# Reshaping a nanobody against a DUF1987 domain

The target is a DUF1987 domain-containing protein from a Bacteroidota bacterium, possibly one domain of a longer chain. All structures and binding outcomes here are computed, and none is measured.

Target sequence: MENLIIASTLKSPGVNFNTNGDLLISGKSIPEDSNNYYKPLFVWLEEFRKTSPPAVNLTLKLEYMNTSSVRIILKFLQNLVAMSKENVKLKITWVYDFDDDDICEQGEIIQESIKYPIEMVEHRA

Starting nanobody (VHH): EVQLVESGGGLVQAGGSLRLSCVASGITISNYHMAWYRQPPGNERDWVATIGKVRTSYADSVKGRFTVSRDNAKNTLYLQMNSLEPEDTATYYCWDNLRRIWGQGTLVTVSS

Predicted complex (target, then binder):
Amino acid sequence: MENLIIASTLKSPGVNFNTNGDLLISGKSIPEDSNNYYKPLFVWLEEFRKTSPPAVNLTLKLEYMNTSSVRIILKFLQNLVAMSKENVKLKITWVYDFDDDDICEQGEIIQESIKYPIEMVEHRA
Amino acid sequence: EVQLVESGGGLVQAGGSLRLSCVASGITISNYHMAWYRQPPGNERDWVATIGKVRTSYADSVKGRFTVSRDNAKNTLYLQMNSLEPEDTATYYCWDNLRRIWGQGTLVTVSS
């Protein structure tokens, strides 16, 4: 299987999923069809899970998310948490700017919902 | 050396109360993104409560019974646990996000 690389746009995040287990989603997530945009990420993750990876490190650096993106990202993270129960070491990192309480709060809400520790990282210029 | 040390665990009857402490040493405890987790015997580690930057939040199973708080003067994070149930039996861990460290845990056993 190959890495998943998607360039960011003004309305959709960039994706850099490496077969070594280092995964990155970054930018703004306001796609008009969030299900269609994120579908390749779910397809990639299912194939990656079959390789029995020892670890997954996901970093989310989102500047903004619409409501449908929040729901889909939550589902993606729930799949990762399920993988962690299959002997996969999982780390999830949520990056937010120090003055962006909305993104910070969204990370806090997501952590509450998945009931799995998320490393909250405050970015300062 | 930077450490988190939990204490206050023990054996308590159902309906009782305990207060857990998590003392930071070697540094000042973080102002936010501090959390309590618990690991029931033979099970995975479950989230209990978080003091976030914007929110203080609790797992549904502990809402109204548990309270997380801080005492900056004592460099300590607390978990006040009231109306304890046998299902609360677990090793309780604190987690400091800024330091990315876990405590070693303190055992709470709730007998019926």

Numbering is sequential along each chain and follows no antibody scheme. Substituted positions always belong to the nanobody.

The starting design sits across a helix and a neighbouring strand. Its CDR2 residues K53, V54, R55 and S57 follow the acidic helical face formed by target D101, C104, E105, E108, I109 and E112. In CDR1, Y32 hydrogen-bonds to target E122, while H33 reaches target Y96, E108 and M120. CDR3 meets the strand at target E119 and M120, and framework aromatics cover the loop at target K115 and P117.

A script chooses the substitutions. Each variant is built on the incumbent, the best design so far, and compared with it.

## T to S at position 50, N to R at position 97, R to N at position 100

In CDR2, T50 grazes target Q111. In CDR3, N97 lies against target E119 and M120 and hydrogen-bonds to the M120 backbone, while R100 forms a salt bridge with target E119.

Predicted binding is sharply reduced, and the starting design stays. No reliable pose emerges. Disturbing both CDR3 links to the strand may be responsible, but the substitutions cannot be separated.

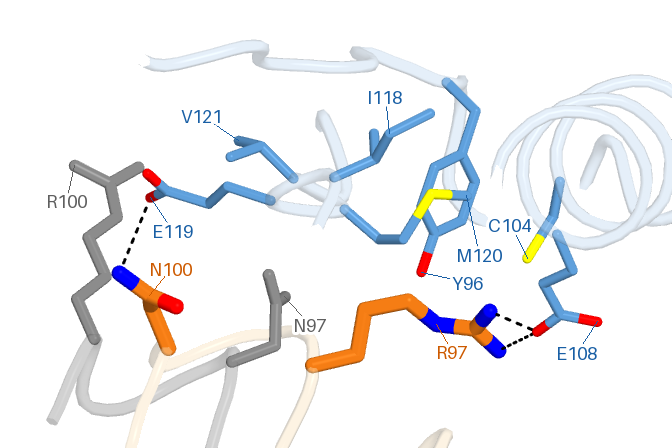
N to R at position 97 and R to N at position 100 near target E119 and M120, with old side chains gray, new ones orange and target residues blue. The close-ups each come from a single predicted structure, whose polar contacts are dashed; the text follows the consensus of the predictions, so the two can differ.

## R to T at position 55

R55 in CDR2 lies along target E105, E108 and I109 and makes salt bridges with E105 and E112.

The variant ranks about level and is not kept. T55 retains the backbone hydrogen bond to target E108 and adds another hydrogen bond to that residue. Losing the salt bridges costs little overall, suggesting that charge is dispensable here.

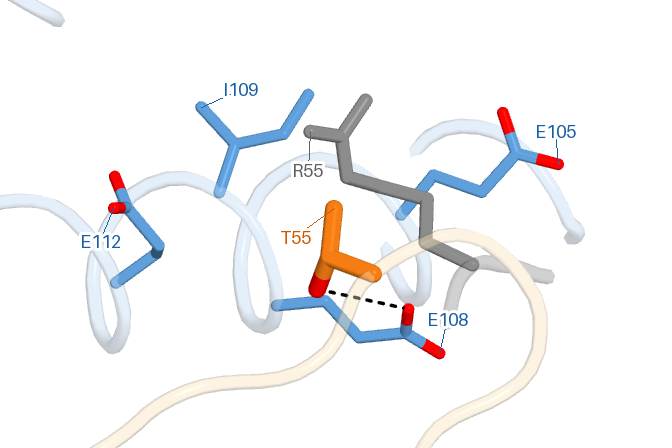
R to T at position 55, with target E105, E108, I109 and E112.

## R to I at position 55

The same arginine, with its salt bridges to target E105 and E112, now gives way to a branched hydrocarbon.

The predicted gain is large, and this becomes the incumbent. I55 rests against target E108, I109 and E112, keeping the backbone bond. Nearby contacts shift much as they do with threonine, so the likely difference is nonpolar packing against target I109 and the carbon stems of the glutamates.

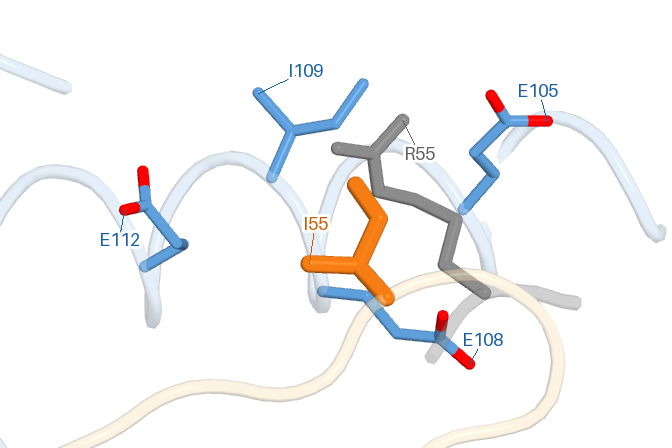
R to I at position 55, with target E105, E108, I109 and E112.

## V to F at position 54

In the incumbent, CDR2 residue V54 touches target E105 and hydrogen-bonds through its backbone to target E108.

Predicted binding is improved, and F54 is carried forward with I55. The ring spreads over target D101, C104, E105 and E108. Covering more of the helix probably outweighs the lost contact between nanobody T50 and target Q111.

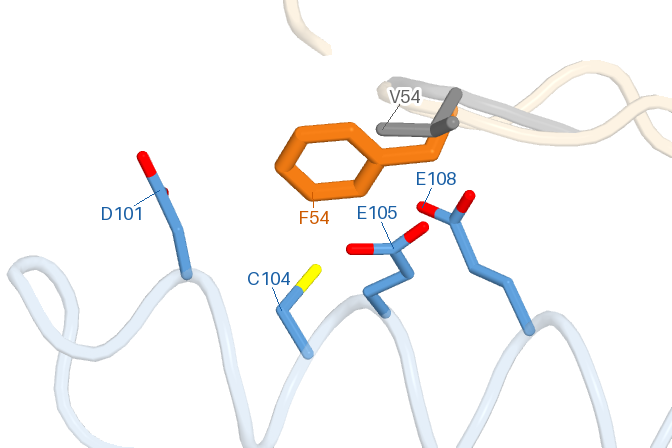
V to F at position 54, with target D101, C104, E105 and E108.

## H to W at position 33, F to V at position 54, R to E at position 100

H33 sits among target Y96, E108 and M120, hydrogen-bonding to E108. F54 covers the helix, and R100 pairs with target E119.

By the model, this variant is far less likely to bind, and it is dropped. It has no dependable pose. Extra bulk at 33, the missing ring at 54 and a negative charge facing target E119 could each contribute.

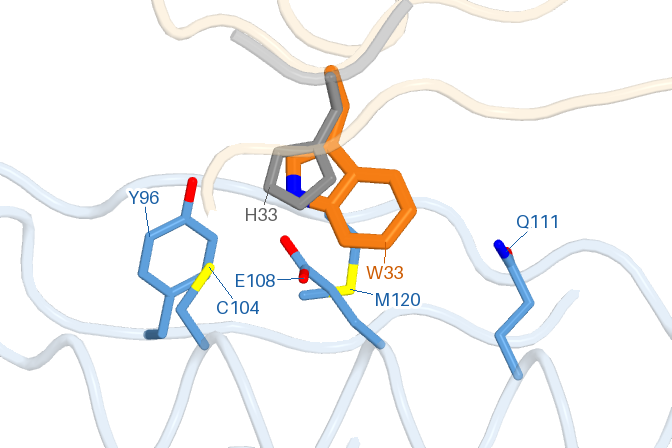
H to W at position 33, with target Y96, C104, E108, Q111 and M120.

## H to Y at position 33

Here only H33 changes, the CDR1 residue that contacts target Y96 and M120 and hydrogen-bonds to target E108.

The variant ranks far lower, so histidine stays. Y33 keeps only the contact with target M120. The larger ring apparently fails to settle between helix and strand in this design.

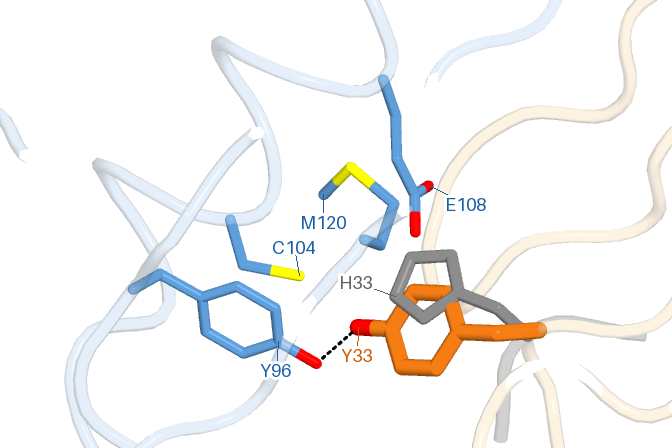
H to Y at position 33, with target Y96, C104, E108 and M120.

## Y to E at position 32, K to R at position 53, N to Q at position 97

Y32 by now only brushes target R124. K53 touches target C104 and forms salt bridges with D101 and E122, and N97 hydrogen-bonds to the target M120 backbone.

This is a better predicted binder, and all three substitutions enter the incumbent. E32 has no lasting target contact, and R53 keeps target D101 and C104 but loses E122. Q97 preserves the backbone bond and also lies against target E119 and M120. That added packing may help, though no substitution is isolated.

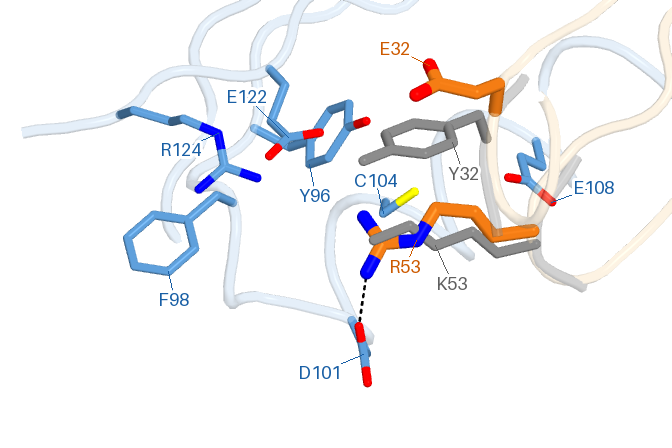
K to R at position 53 and Y to E at position 32, with target D101, C104, E122 and R124.

## R to K at position 100

R100 forms a salt bridge with target E119 but also lies near the positive target K91.

Predicted binding is essentially unchanged, and arginine stays. K100 keeps the salt bridge without the close approach to target K91. Either basic side chain seems to serve.

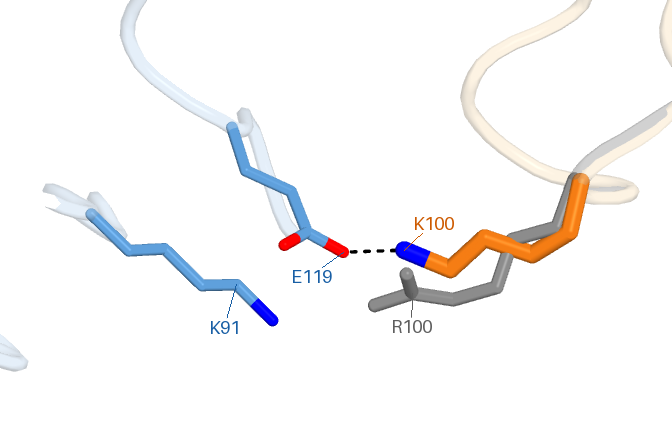
R to K at position 100, with target K91 and E119.

## R to N at position 53, Y to Q at position 58, R to Q at position 100

R53 pairs with target D101 and touches C104. Y58 in CDR2 skims target K115, and R100 pairs with target E119.

A large predicted loss leaves the incumbent in place. N53 retains only its backbone bond to target E108, Q58 still skims K115, and Q100 makes a neutral hydrogen bond to E119. Framework K63 also loses its salt bridge with target E112. Removing positive charges from an acidic site is a plausible shared cause.

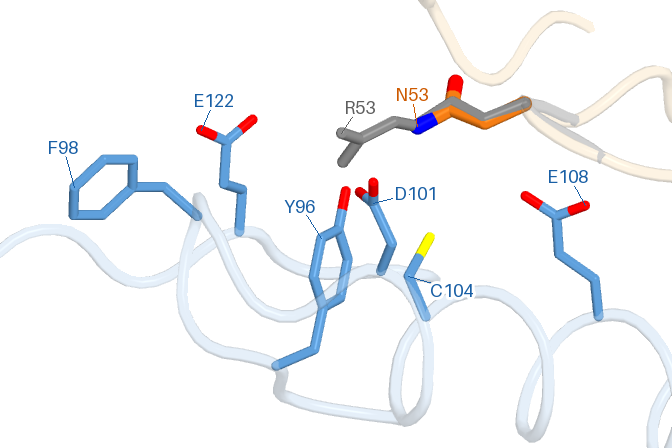
R to N at position 53, with target Y96, D101, C104, E108 and E122.

## I to V at position 55

I55 nestles against target E108, I109 and E112.

The ranking hardly moves, and isoleucine is retained. V55 reaches the same residues, so a smaller branched hydrocarbon appears sufficient.

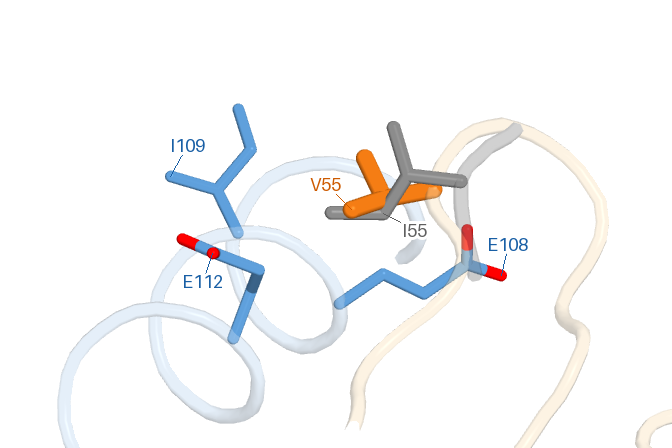
I to V at position 55, with target E108, I109 and E112.

## F to R at position 54, I to N at position 55

F54 and I55 together cover the target helix from D101 to E112.

The result is a poorer predicted binder and is set aside. R54 forms a salt bridge with target E105, and N55 hydrogen-bonds to E105 and E108, but the pair no longer packs against D101, C104, I109 or E112. The polar bonds probably cannot repay that lost coverage, since the glutamates are already well solvated by water.

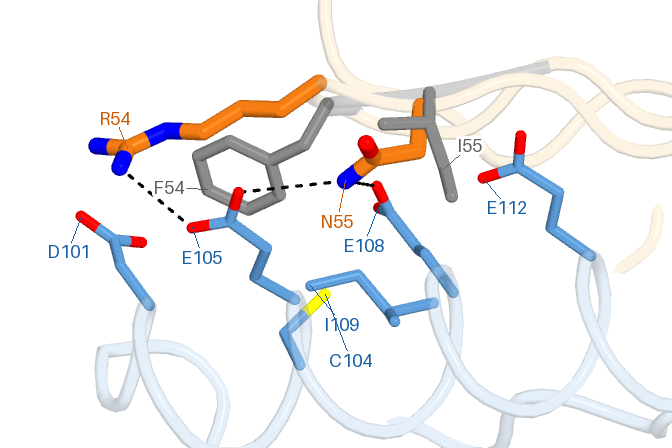
F to R at position 54 and I to N at position 55, with target C104, E105, E108 and I109.

## I to K at position 55

Lysine replaces the isoleucine lying between target E108, I109 and E112.

Predicted binding is reduced, so I55 stays. K55 touches target E108 and I109 but finds no salt bridge. In the framework, D60 gains one with target K115, while K63 loses its own with target E112 and W47 leaves target Q111. As with arginine, a long charged chain seems to fit less well than a compact nonpolar one.

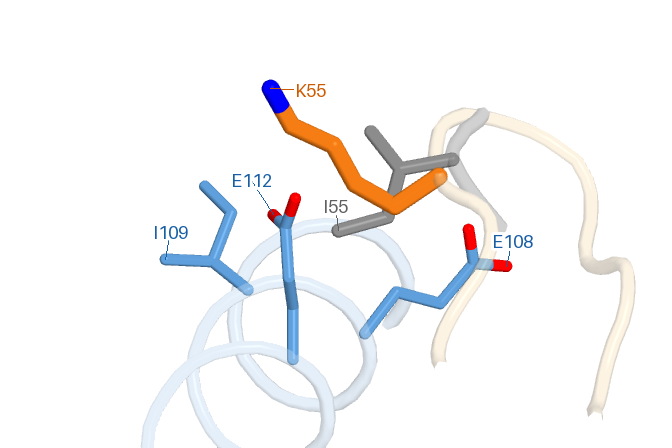
I to K at position 55, with target E108, I109 and E112.

## F to D at position 54

The F54 ring lies over target D101, C104, E105 and E108.

The variant ranks much lower and is discarded. D54 keeps the backbone bond but gives up the packing and puts a negative charge beside target E105 and E108. Repulsion likely compounds the loss of the ring.

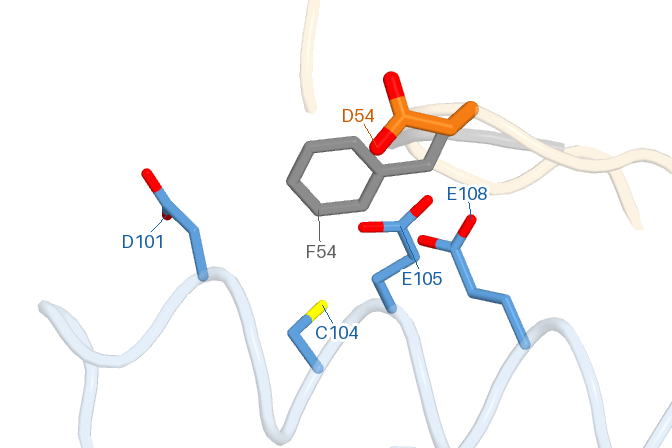
F to D at position 54, with target D101, C104, E105 and E108.

## H to Y at position 33, T to N at position 56

H33 still contacts target Y96, E108 and M120. T56 in CDR2 is only marginally in touch with target E112.

The model finds this variant more likely to bind, and both substitutions join the incumbent. Y33 now keeps all of histidine's contacts, including the hydrogen bond to target E108. N56 remains peripheral, but nanobody S57 gains a hydrogen bond to target Q111.

Tyrosine fared badly earlier, so its effect seems to depend on context. Either N56 or the intervening substitutions at 32, 53 and 97 could account for the reversal.

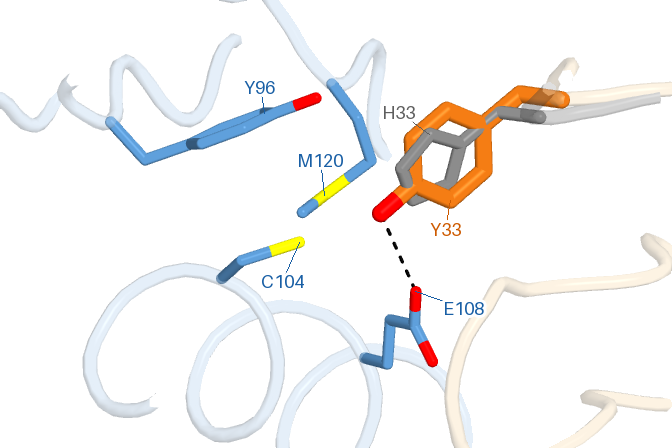
H to Y at position 33, with target Y96, C104, E108 and M120.

## F to N at position 54, Y to S at position 58

F54 spans target D101 to E108, and Y58 now makes a backbone hydrogen bond to target E112.

This pair brings a predicted loss and is not adopted. N54 packs only against target E105, and S58 loses the E112 bond. Nanobody W47 and S57 also lose interactions with target Q111. Reduced helix coverage fits the other results at 54, though position 58 may share the blame.

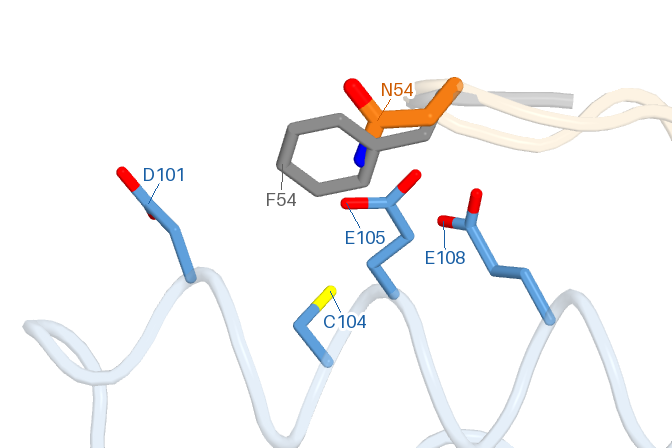
F to N at position 54, with target D101, C104, E105 and E108.

## N to R at position 56, S to Y at position 57

N56 grazes target E112. S57 sits snugly against target Q111 and E112, hydrogen-bonding to Q111 and to the E112 backbone.

Predicted binding is greatly reduced, and the incumbent holds. R56 finds no stable partner. Y57 lies against target E108, Q111 and E112 without serine's hydrogen bonds, and nanobody Y58 and K63 lose their links to E112. The ring may be too large here, but the change at 56 could also matter.

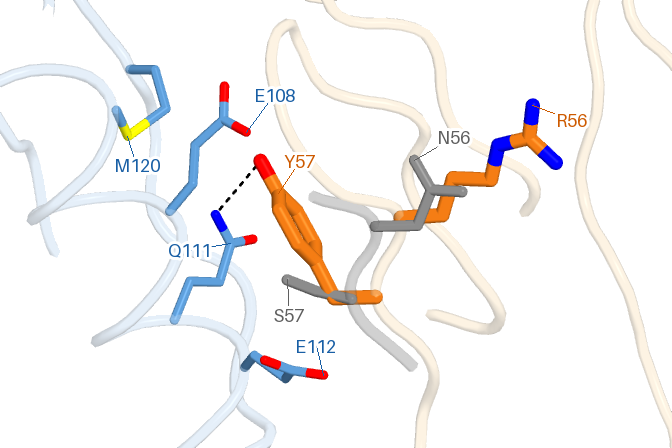
S to Y at position 57 and N to R at position 56, with target E108, Q111 and E112.

## I to V at position 55, alongside Y33 and N56

In the current incumbent, I55 touches target E108 and I109.

The two designs rank about equally, and I55 remains. V55 touches target E108 and E112 instead, again suggesting that either branched hydrocarbon suits the site.

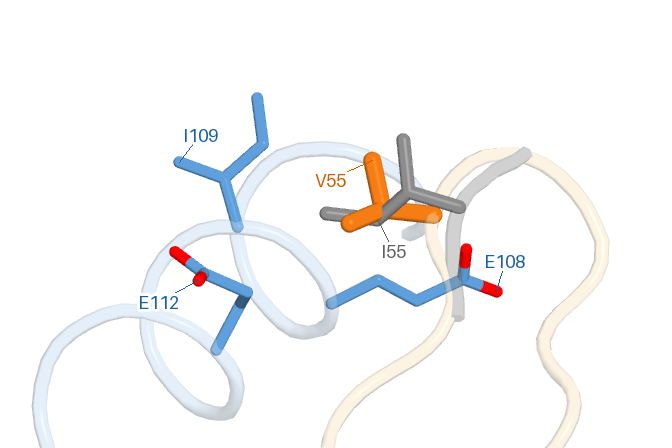
I to V at position 55, with target E108, I109 and E112.

## N to H at position 56

N56 sits at the edge of the interface, just reaching target E112.

The variant is a much poorer predicted binder, so asparagine stays. H56 is equally peripheral, and its own contacts do not explain the loss. However, nanobody W47 loses contact with target Q111, and S57 and Y58 lose hydrogen bonds to target Q111 and E112 respectively. Position 56 may act through the shape of the loop.

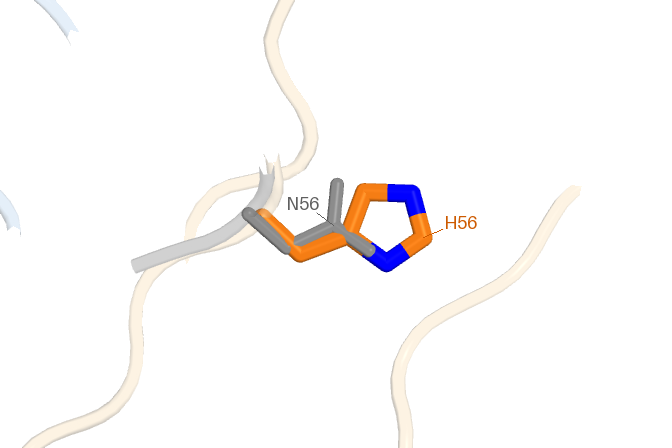
N to H at position 56, with no target residue close enough to be drawn.

## Y to W at position 33

Y33 lies among target Y96, E108 and M120 and hydrogen-bonds to E108.

The variant ranks lower, and tyrosine is kept. W33 touches target C104 and M120 but loses Y96 and E108. The indole probably cannot take up the position that allows the hydrogen bond.

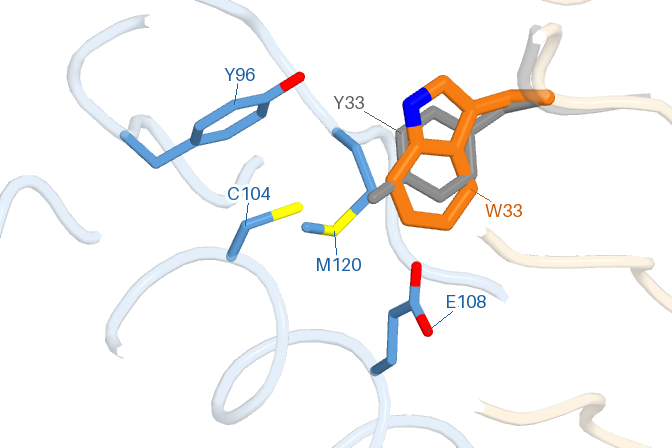
Y to W at position 33, with target Y96, C104, E108 and M120.

## The final design

The best design is the incumbent formed when Y33 and N56 arrive together. It also carries E32, R53, F54, I55 and Q97, ranks far higher than the start, and has a confidently predicted interface. In this final model, R53 hydrogen-bonds to target Y96 and forms its salt bridge with target E122 rather than D101.

Final sequence: EVQLVESGGGLVQAGGSLRLSCVASGITISNEYMAWYRQPPGNERDWVATIGRFINSYADSVKGRFTVSRDNAKNTLYLQMNSLEPEDTATYYCWDQLRRIWGQGTLVTVSS

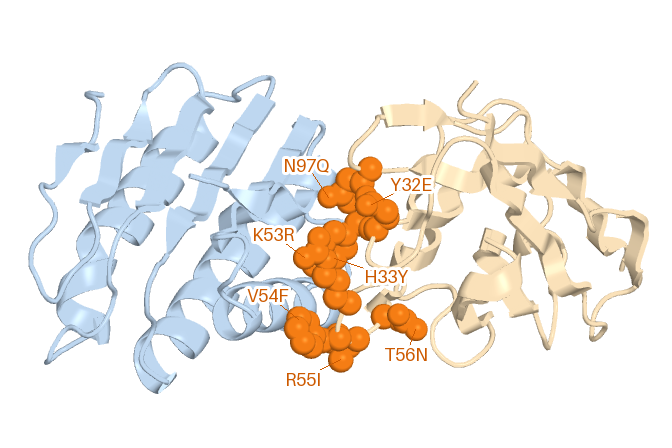
The whole final complex, with the target pale blue, the nanobody pale orange and side chains that differ from the start as orange spheres.

## What this target wants from a binder

The predictions favor nonpolar coverage of the target helix, despite its many acidic residues. Phenylalanine suits nanobody position 54, over target C104 and its neighbours, and isoleucine or valine suits 55, beside target I109. The backbone at 53 to 55 hydrogen-bonds to target E108.

Positive charge appears useful at the flanks: a basic residue at 53 near target D101 and E122, and arginine or lysine at 100 facing target E119. Position 33 favors a ring that reaches target Y96 and M120 while hydrogen-bonding to E108, which histidine does and tyrosine does only in some surroundings. The best model also uses Q97 to bond to the target M120 backbone, a small S57 against target Q111 and E112, and framework W47 over the target loop from K115 to P117.

The predictions argue against aspartate at 54, long charged chains at 55, tryptophan at 33 and histidine at 56. Less certainly, because these substitutions come in groups, they disfavor a bulky residue at 57 and removing the positive charges at 53 and 100.